Fitting an antibody to a CpcD linker-like protein

How does an antibody hold a surface that mixes charge with grease? The site on this target, the CpcD phycobilisome linker-like protein from Stanieria, spans a helix and nearby loops, where acidic side chains lie among aromatic rings, amides and an arginine. A binder has to cover the nonpolar patches while finding partners for the polar groups that it shields from water.

Target sequence: MNQQIPEFGWWIKISTTKPMYIYYFGVFDNYYEAVRYKNGYIQDLSQEGSLIIDIQINRCQPKQLTVCVEPISV

Starting antibody Fv: VH: EVQLQQSGAEVVRSGASVKLSCTASGFPIRQYLMHWVKQRPEKGLEWIGWILYNGNTNYVPKFQGKATMTADTSSNTAYLQLSSLTSEDTAVYYCNAEGRGRRYRRNYWGQGTLVTVSA VL: DIVMTQSQKFMSTSVGDRVSITCKASQNIESSLAWYQQKPGQSPKLMIYSASKRYTGVPDRFTGSGSGTDFTLTISNMQSEDLADYFCQQYYIDPLTFGAGTKLELK

Structure prediction before any mutation:
């Protein structure tokens, strides 16, 4: 019925801890477009109390735009 | 209702400064690139630069030192200050909010502010 | 800076016509190209982004095409409300730059 498949293209992938999430922001037409927005997303997540552990800008097609990543038990 | 409301027309003396405002209603300016665009009839549209709410900016080189962009999330307002005004600065100035959410693209324009520089 | 060239400053047309407006970039901008419409006394309005994607509310008669350096905005079945200035704009790399515009006029 409803198909909200994220597009293939440039995405900003931000990984956090406490809580452990992966966020995708996009889709962008090119790398430089993504760079323009990157620091805004970083600041917003940090102000919400998230601890950012990784930031990547890559071409991809994410399956979900927010992924709750539960920690793997030791 | 979504809008960008710009401050009123300005008539200013050569050599002075002016500060223009652009206030958003119906959406927060966070996560938007706030662009400023200059338009003169014979010169078309010129991009001045963009600003993020956190103070990150990028200016077209010819506007470095001429234009200063700021943003205030508490008043939901972006500002453009023009210094050392000359007749070349007489133009309509637009603000433009370009927003990219996780599944949307938004593009909003203010109504423009006429700045007239007198001798 | 990437120069955006719209070779036709004016184009004469009639209601119902098919109109094509061209735009050339001075270097490869991939598909990072937008088309704006501006009517007298109004701010610009985004029509096409990503070279070929219609912005919300833009009629089907507006079609964007091209990639790399050569881009076209096509208006099929031209309507009187389509008489306006049309600007291409690249957003591939800063500084963002506009074409000089093409004004559609009635014959």
């Amino acid at each position: 019925m409803n198909q909200q498949i994220p597009e293939f293209g440039w995405w900003i992938k931000i990984s956090t801890t406490k809580p452990m999430y992966i966020y995708y922001f996009g889709v962008f037409d090119n790398y430089y477009e993504a760079v323009r927005y990157k620091n805004g997303y970083i600041q917003d997540l940090s102000q919400e109390g998230s601890l950012i552990i990784d930031i990547q800008i890559n071409r991809c097609q994410p399956k979900q735009l927010t992924v709750c990543v539960e920690p793997i038990s030791v | 209702e979504v809008q960008l409301q710009q401050s009123g027309a300005e008539v200013v003396r050569s050599g002075a400064s002016v500060k223009l405002s652009c206030t958003a209603s119906g959406f927060p300016i966070r996560q938007y690139l706030m662009h400023w665009v200059k338009q003169r009839p014979e010169k078309g549209l010129e991009w001045i630069g963009w600003i993020l709410y956190n103070g990150n900016t990028n200016y077209v080189p010819k506007f470095q030192g001429k234009a200063t962009m700021t943003a205030d999330t508490s008043s939901n307002t972006a500002y453009l200050q023009l210094s050392s005004l000359t007749s070349e600065d007489t133009a309509v100035y637009y603000c433009n909010a370009e927003g990219r959410g996780r599944r949307y693209r938004r593009n909003y324009w203010g109504q423009g502010t006429l700045v007239t520089v007198s001798a | 800076d990437i120069v955006m060239t719209q070779s036709q400053k004016f184009m004469s047309t009639s209601v119902g016509d098919r109109v094509s407006i061209t735009c050339k970039a001075s270097q490869n901008i991939e598909s990072s190209l937008a088309w704006y419409q501006q009517k007298p006394g109004q701010s610009p309005k985004l029509m096409i982004y990503s070279a070929s994607k219609r912005y919300t509310g833009v009629p089907d008669r507006f079609t964007g095409s091209g990639s790399g350096t050569d881009f076209t905005l096509t208006i099929s079945n031209m309507q009187s409300e389509d008489l306006a200035d049309y600007f291409c704009q690249q957003y591939y790399i800063d500084p963002l730059t506009f074409g000089a515009g093409t004004k559609l006029e009635l014959k």

Nothing here is measured in a lab: every structure and every effect is a computed prediction. Antibody residues carry H: for the heavy chain or L: for the light, and are numbered sequentially along each chain. Residues without a prefix are the target's. Each mutant is made from, and compared with, the best design so far, called the working design.

What do H:L33E, L:Y91N and L:I93T do to the starting design?

Result: A predicted loss, and the starting design stays. Before the swaps, H:L33 rests against R36 and Y37, L:Y91 lies on D29 and E33 and hydrogen-bonds to D29, and L:I93 covers Y32. The mutant cannot be placed reliably on the target, so its contacts are unknown. Each swap trades nonpolar surface for a polar group, which may be the common cost.

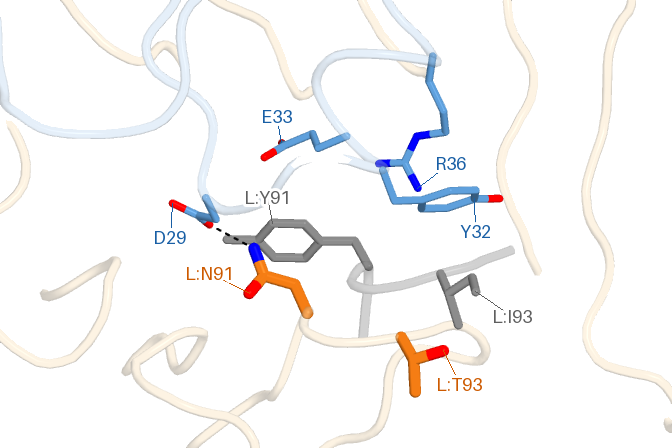
L:Y91N and L:I93T near D29, Y32, E33 and R36, with old side chains gray, new ones orange and target residues blue. Throughout, dashed lines are the polar contacts of just the one model drawn; some don't hold up in repeat predictions, and the text doesn't count them.

What happens with H:E98D, in CDR-H3?

Result: Computed binding goes up, and this becomes the working design. The glutamate hydrogen-bonds to Y37 and presses against it, but sits close to the like charge of E33. Aspartate, one carbon shorter, gives up the packing and keeps the hydrogen bonds without crowding E33, so eased repulsion is a likely reason. Nearby, H:R100 gains a salt bridge to D29, while H:R105 loses its bridges to D29 and E33.

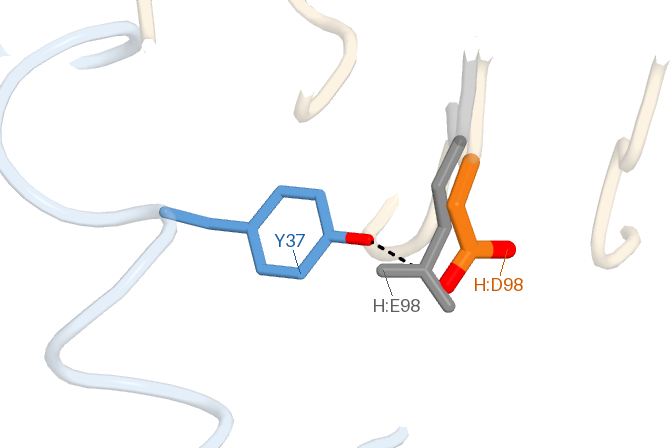
H:E98D beside Y37.

How do H:L52F, H:Y104I and L:D94F fare together?

Result: This mutant is expected to be a much weaker binder and is dropped. In the working design, H:L52 fits against Y37 and G40, H:Y104 only grazes Q3, and L:D94 forms a salt bridge with R36. No dependable pose emerges for the mutant. Phenylalanine cannot offset the charge of R36 as L:D94 does, and a ring at H:52 may crowd the helix, but neither idea is tested alone.

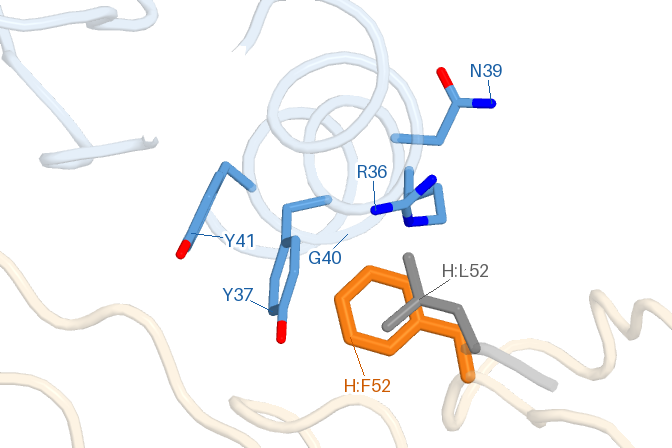
H:L52F with R36, Y37, N39, G40 and Y41.

What about H:G99Q with L:Y92L?

Result: The pair brings a predicted gain, and both swaps are kept. H:G99 brushes Y37, and glutamine adds only a light touch on Y41. In CDR-L3, leucine keeps the tyrosine's contact with N30 and its backbone hydrogen bond to R36, but lets go of Y32, as does the neighbouring L:I93. New hydrogen bonds join H:R103 to Q4 and the L:Y91 backbone to N30. The benefit may lie in how the loops settle, since neither new side chain adds much contact.

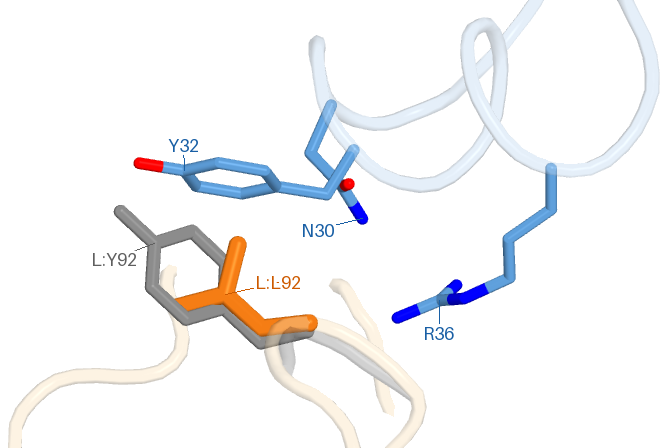
L:Y92L among N30, Y32 and R36.

What comes of combining H:N54T, H:G101V and L:I93L?

Result: The mutant is expected to be a stronger binder, and all three swaps enter the working design. In CDR-H2, threonine settles against N39 and Q43, which the asparagine now hardly reaches, and H:N56 gains a hydrogen bond to N39. L:L93 restores contact with Y32, and H:R30 hydrogen-bonds to Q47. Against this, H:V101 loses the glycine's backbone hydrogen bond to G26, H:R100 leaves Y37 and Y41, and L:K53 loses its salt bridge to E7. A closer fit along the helix plausibly outweighs these costs, though the credit cannot be divided.

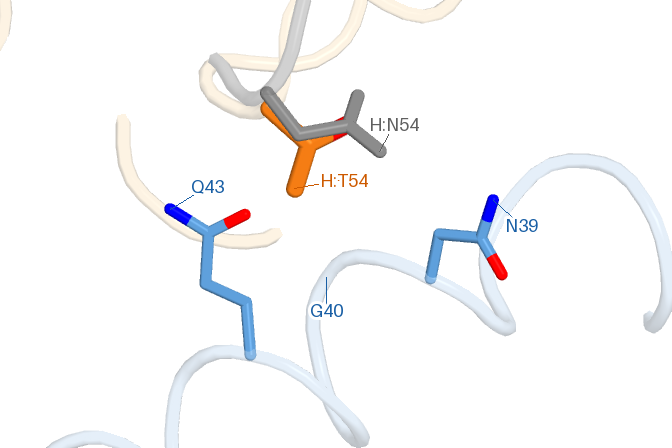
H:N54T next to N39, G40 and Q43.

What is the effect of H:L52D?

Result: Computed binding is about the same, so leucine stays. It lies against Y37 and N39, whereas aspartate only skims R36, N39 and G40, and H:N56 loses its hold on N39. These contacts appear to be dispensable in this setting.

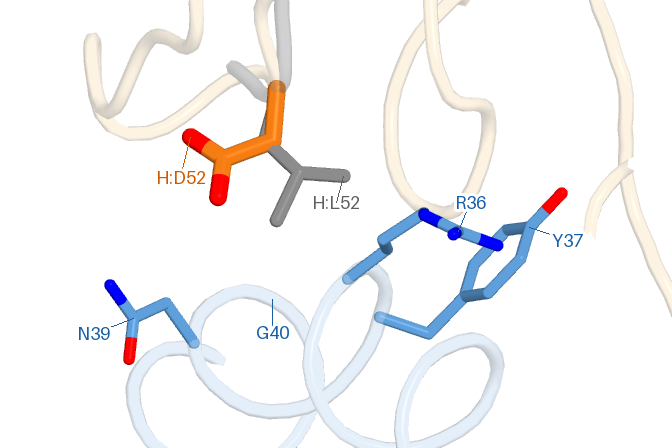
H:L52D facing R36, Y37, N39 and G40.

And if H:L52D comes with the reversions H:Q99G and L:L92Y?

Result: Computed binding goes down, and the working design stands. H:D52 again sits loosely, glycine at H:99 touches Y37 as faintly as glutamine does, and L:Y92 regains Y32. H:R100 loses its salt bridge to D29, while L:K53 recovers one with E7. Since H:L52D alone is neutral, the reversions are the likelier cause, in keeping with the earlier predicted gain from H:G99Q and L:Y92L.

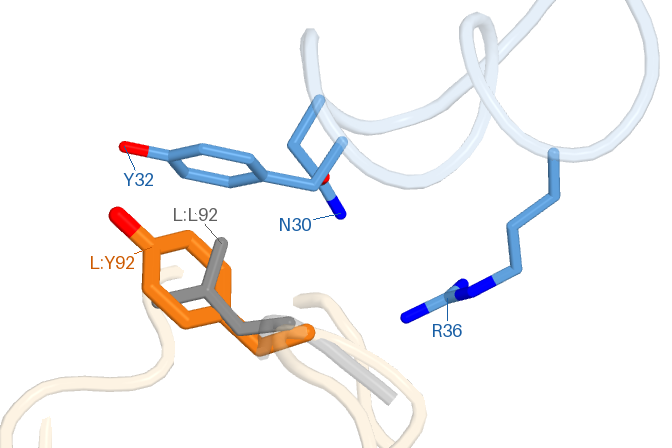
L:L92Y with N30, Y32 and R36.

How does the design respond to H:T54V and L:Y91F?

Result: With a large predicted loss, so neither is kept. Each swap removes a hydroxyl while roughly preserving shape. Valine still lies against N39 and Q43, and phenylalanine still covers D29 and E33 but cannot hydrogen-bond to D29. In CDR-H3, H:R102 and H:R103 lose their salt bridges to E7, which pairs with L:K53 instead. Purely nonpolar groups may suit these polar neighbours poorly, but the swaps are not separated.

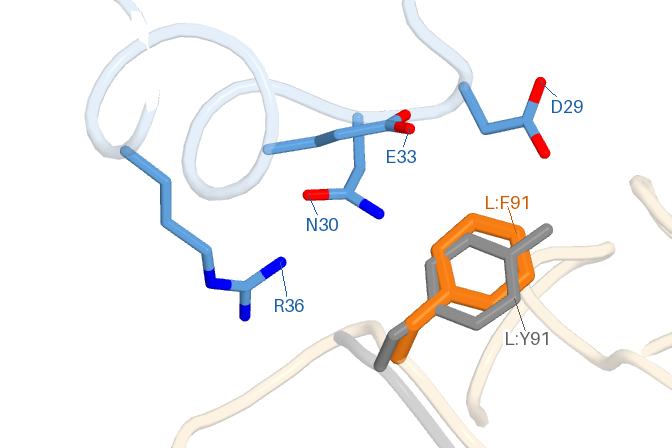
L:Y91F against D29, N30, E33 and R36.

What follows from H:R30P, L:E30D and L:L96E?

Result: Computed binding falls sharply, and the mutant is set aside with no trustworthy pose. H:R30, in CDR-H1, forms a salt bridge with D44 and a hydrogen bond to Q47; proline can supply neither side-chain interaction, and it constrains the backbone. L:E30 is only just in reach of D29 and N30, and L:L96 of R36. Losing the arginine is a plausible cause, as is adding an acid at L:96 against an already acidic site.

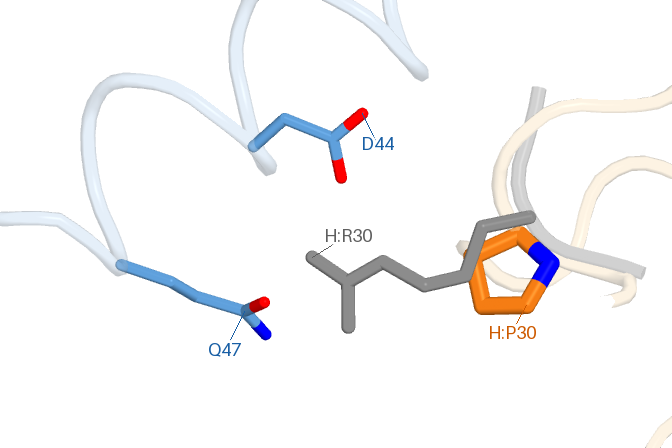
H:R30P near D44 and Q47.

What does L:Y91Q do by itself?

Result: No clear change is predicted, and tyrosine stays. Glutamine gives up the ring's packing on D29 and E33 and the hydrogen bond to D29, while its backbone bonds to N30 and R36. The backbone may therefore matter more here than the ring. It also seems unlikely that the missing D29 bond alone explains the result for H:T54V with L:Y91F.

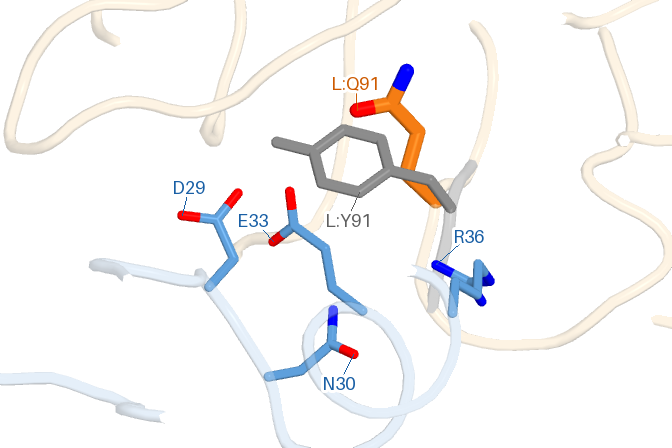
L:Y91Q alongside D29, N30, E33 and R36.

How about H:Y32F, in CDR-H1?

Result: Computed binding holds level, and the swap is not adopted. Either ring makes only glancing contact with Y37, so the hydroxyl seems to have little to do at the interface.

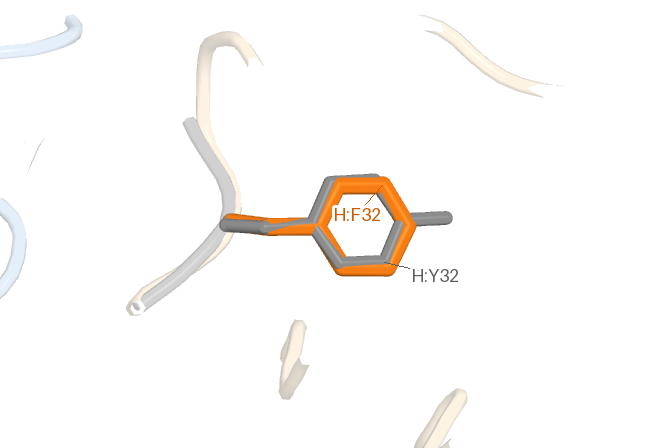
H:Y32F, with no target residue close enough to be drawn.

Where do H:D98R and L:L92I lead?

Result: To what is expected to be a far weaker binder, which is discarded. H:D98 hydrogen-bonds to Y37, and L:L92 meets N30 and bonds to R36 through its backbone. The mutant's placement is too uncertain to read. Arginine might look a good match for nearby E33, but it is much longer than aspartate and adds positive charge to an arginine-rich loop. Isoleucine branches closer to the backbone than leucine and could disturb CDR-L3. Either may be responsible.

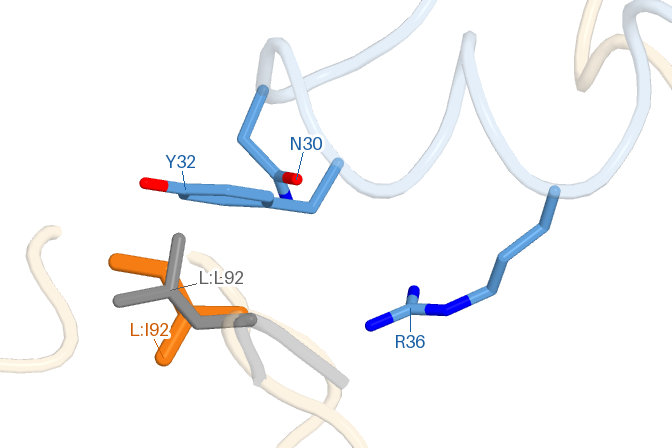
L:L92I overlaid on the working design's pose, with N30, Y32 and R36.

What happens when L:Y91N is paired with L:L93N?

Result: A predicted loss, leaving the working design unchanged. L:N91, like the glutamine before it, loses the tyrosine's side-chain contacts and holds N30 and R36 by its backbone. L:N93 only skims Y32, which leucine covers. H:R102 and H:R103 again give up E7 to L:K53, and H:D98 ends up near E33. Given that glutamine is tolerated at L:91, uncovering Y32 is a reasonable suspect, though the shorter asparagine at L:91 may contribute.

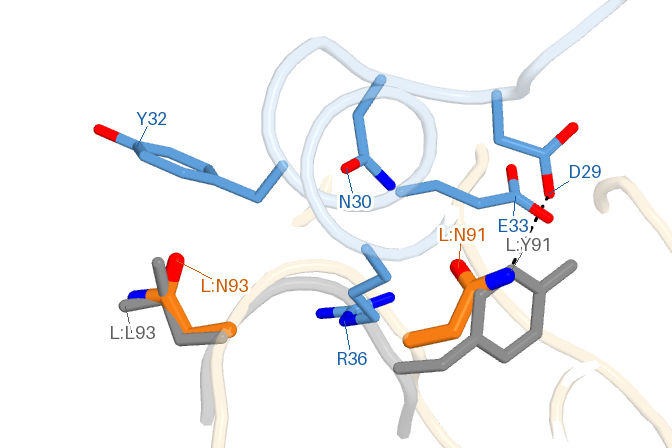
L:Y91N and L:L93N with D29, N30, Y32, E33 and R36.

What do H:Q31N, H:N56T and H:R102L do together?

Result: The prediction is essentially unchanged, and none is carried forward. H:N31 keeps the contact with Y41 and the hydrogen bond to D44, and H:T56 still bonds to N39. H:L102 loses the arginine's salt bridge to E7 and hydrogen bond to I5, but reaches W11 while retaining L65 and the backbone bond to G26. L:K53 picks up E7. Nonpolar contact and this new charge pair may make up for what is lost.

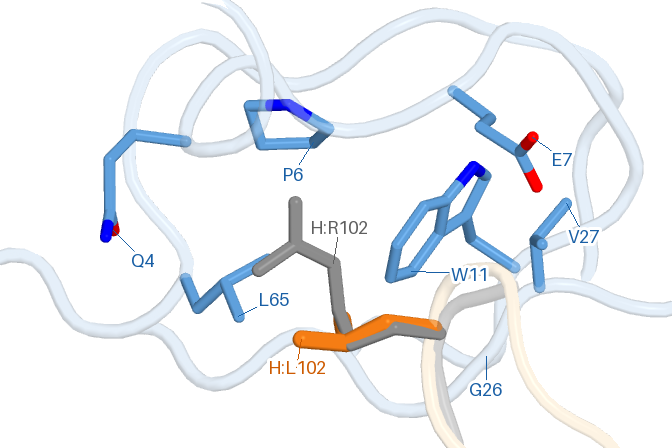
H:R102L amid Q4, P6, E7, W11, G26, V27 and L65.

What is the effect of H:T54R?

Result: Computed binding drops, so threonine stays. It sits against both N39 and Q43, whereas arginine keeps only Q43. H:L52 also loses N39, H:Y53 its hydrogen bond to the G40 backbone, and H:R30 its bond to Q47. The long, charged side chain probably unsettles the fit of CDR-H2 against the helix.

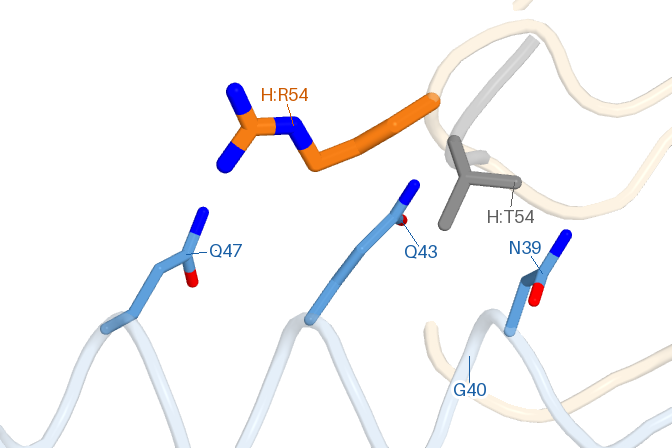
H:T54R beside N39, G40, Q43 and Q47.

Which design comes out best overall?

It is the one carrying H:N54T, H:E98D, H:G99Q, H:G101V, L:Y92L and L:I93L. It is expected to be a much stronger binder than the starting design, though its interface is predicted with only moderate confidence.

Final antibody Fv: VH: EVQLQQSGAEVVRSGASVKLSCTASGFPIRQYLMHWVKQRPEKGLEWIGWILYTGNTNYVPKFQGKATMTADTSSNTAYLQLSSLTSEDTAVYYCNADQRVRRYRRNYWGQGTLVTVSA VL: DIVMTQSQKFMSTSVGDRVSITCKASQNIESSLAWYQQKPGQSPKLMIYSASKRYTGVPDRFTGSGSGTDFTLTISNMQSEDLADYFCQQYLLDPLTFGAGTKLELK

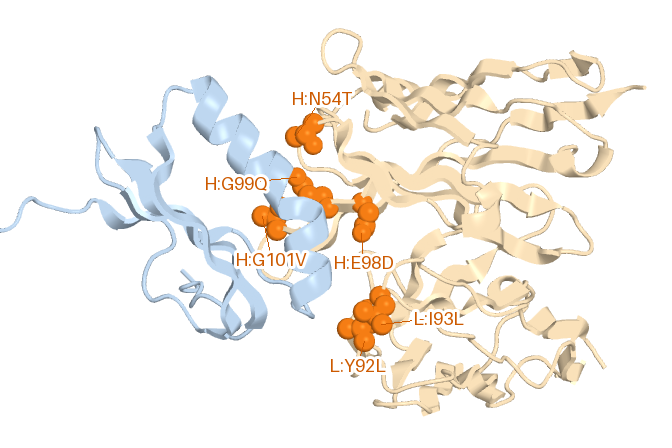
The whole final complex, with the target pale blue, the binder pale orange and side chains that differ from the start as orange spheres.

So what does this target want from a binder?

The predictions favor positive side chains facing its acids, with H:R30 at D44, H:R100 at D29 and E33, and H:R103 at E7, and an acid, L:D94, facing R36. Along the helix, H:L33 and H:W50 supply nonpolar cover for R36, H:Y53 hydrogen-bonds to G40 and D44, and L:L93 covers Y32. These roles rest on modelled contacts and grouped swaps. Single swaps give firmer support to a short acid at H:98, bonding to Y37 while clear of E33, and to compact threonine over arginine at H:54. Glutamine at H:99 and leucine at L:92 are favored as a pair.

There is predicted latitude for aspartate at H:52, phenylalanine at H:32, glutamine at L:91 and, with its companion swaps, leucine at H:102. The predictions argue against arginine at H:54, and against combinations that remove the charges at H:30, H:98 or L:94, strip the hydroxyls from both H:54 and L:91, or put small polar residues at both L:91 and L:93.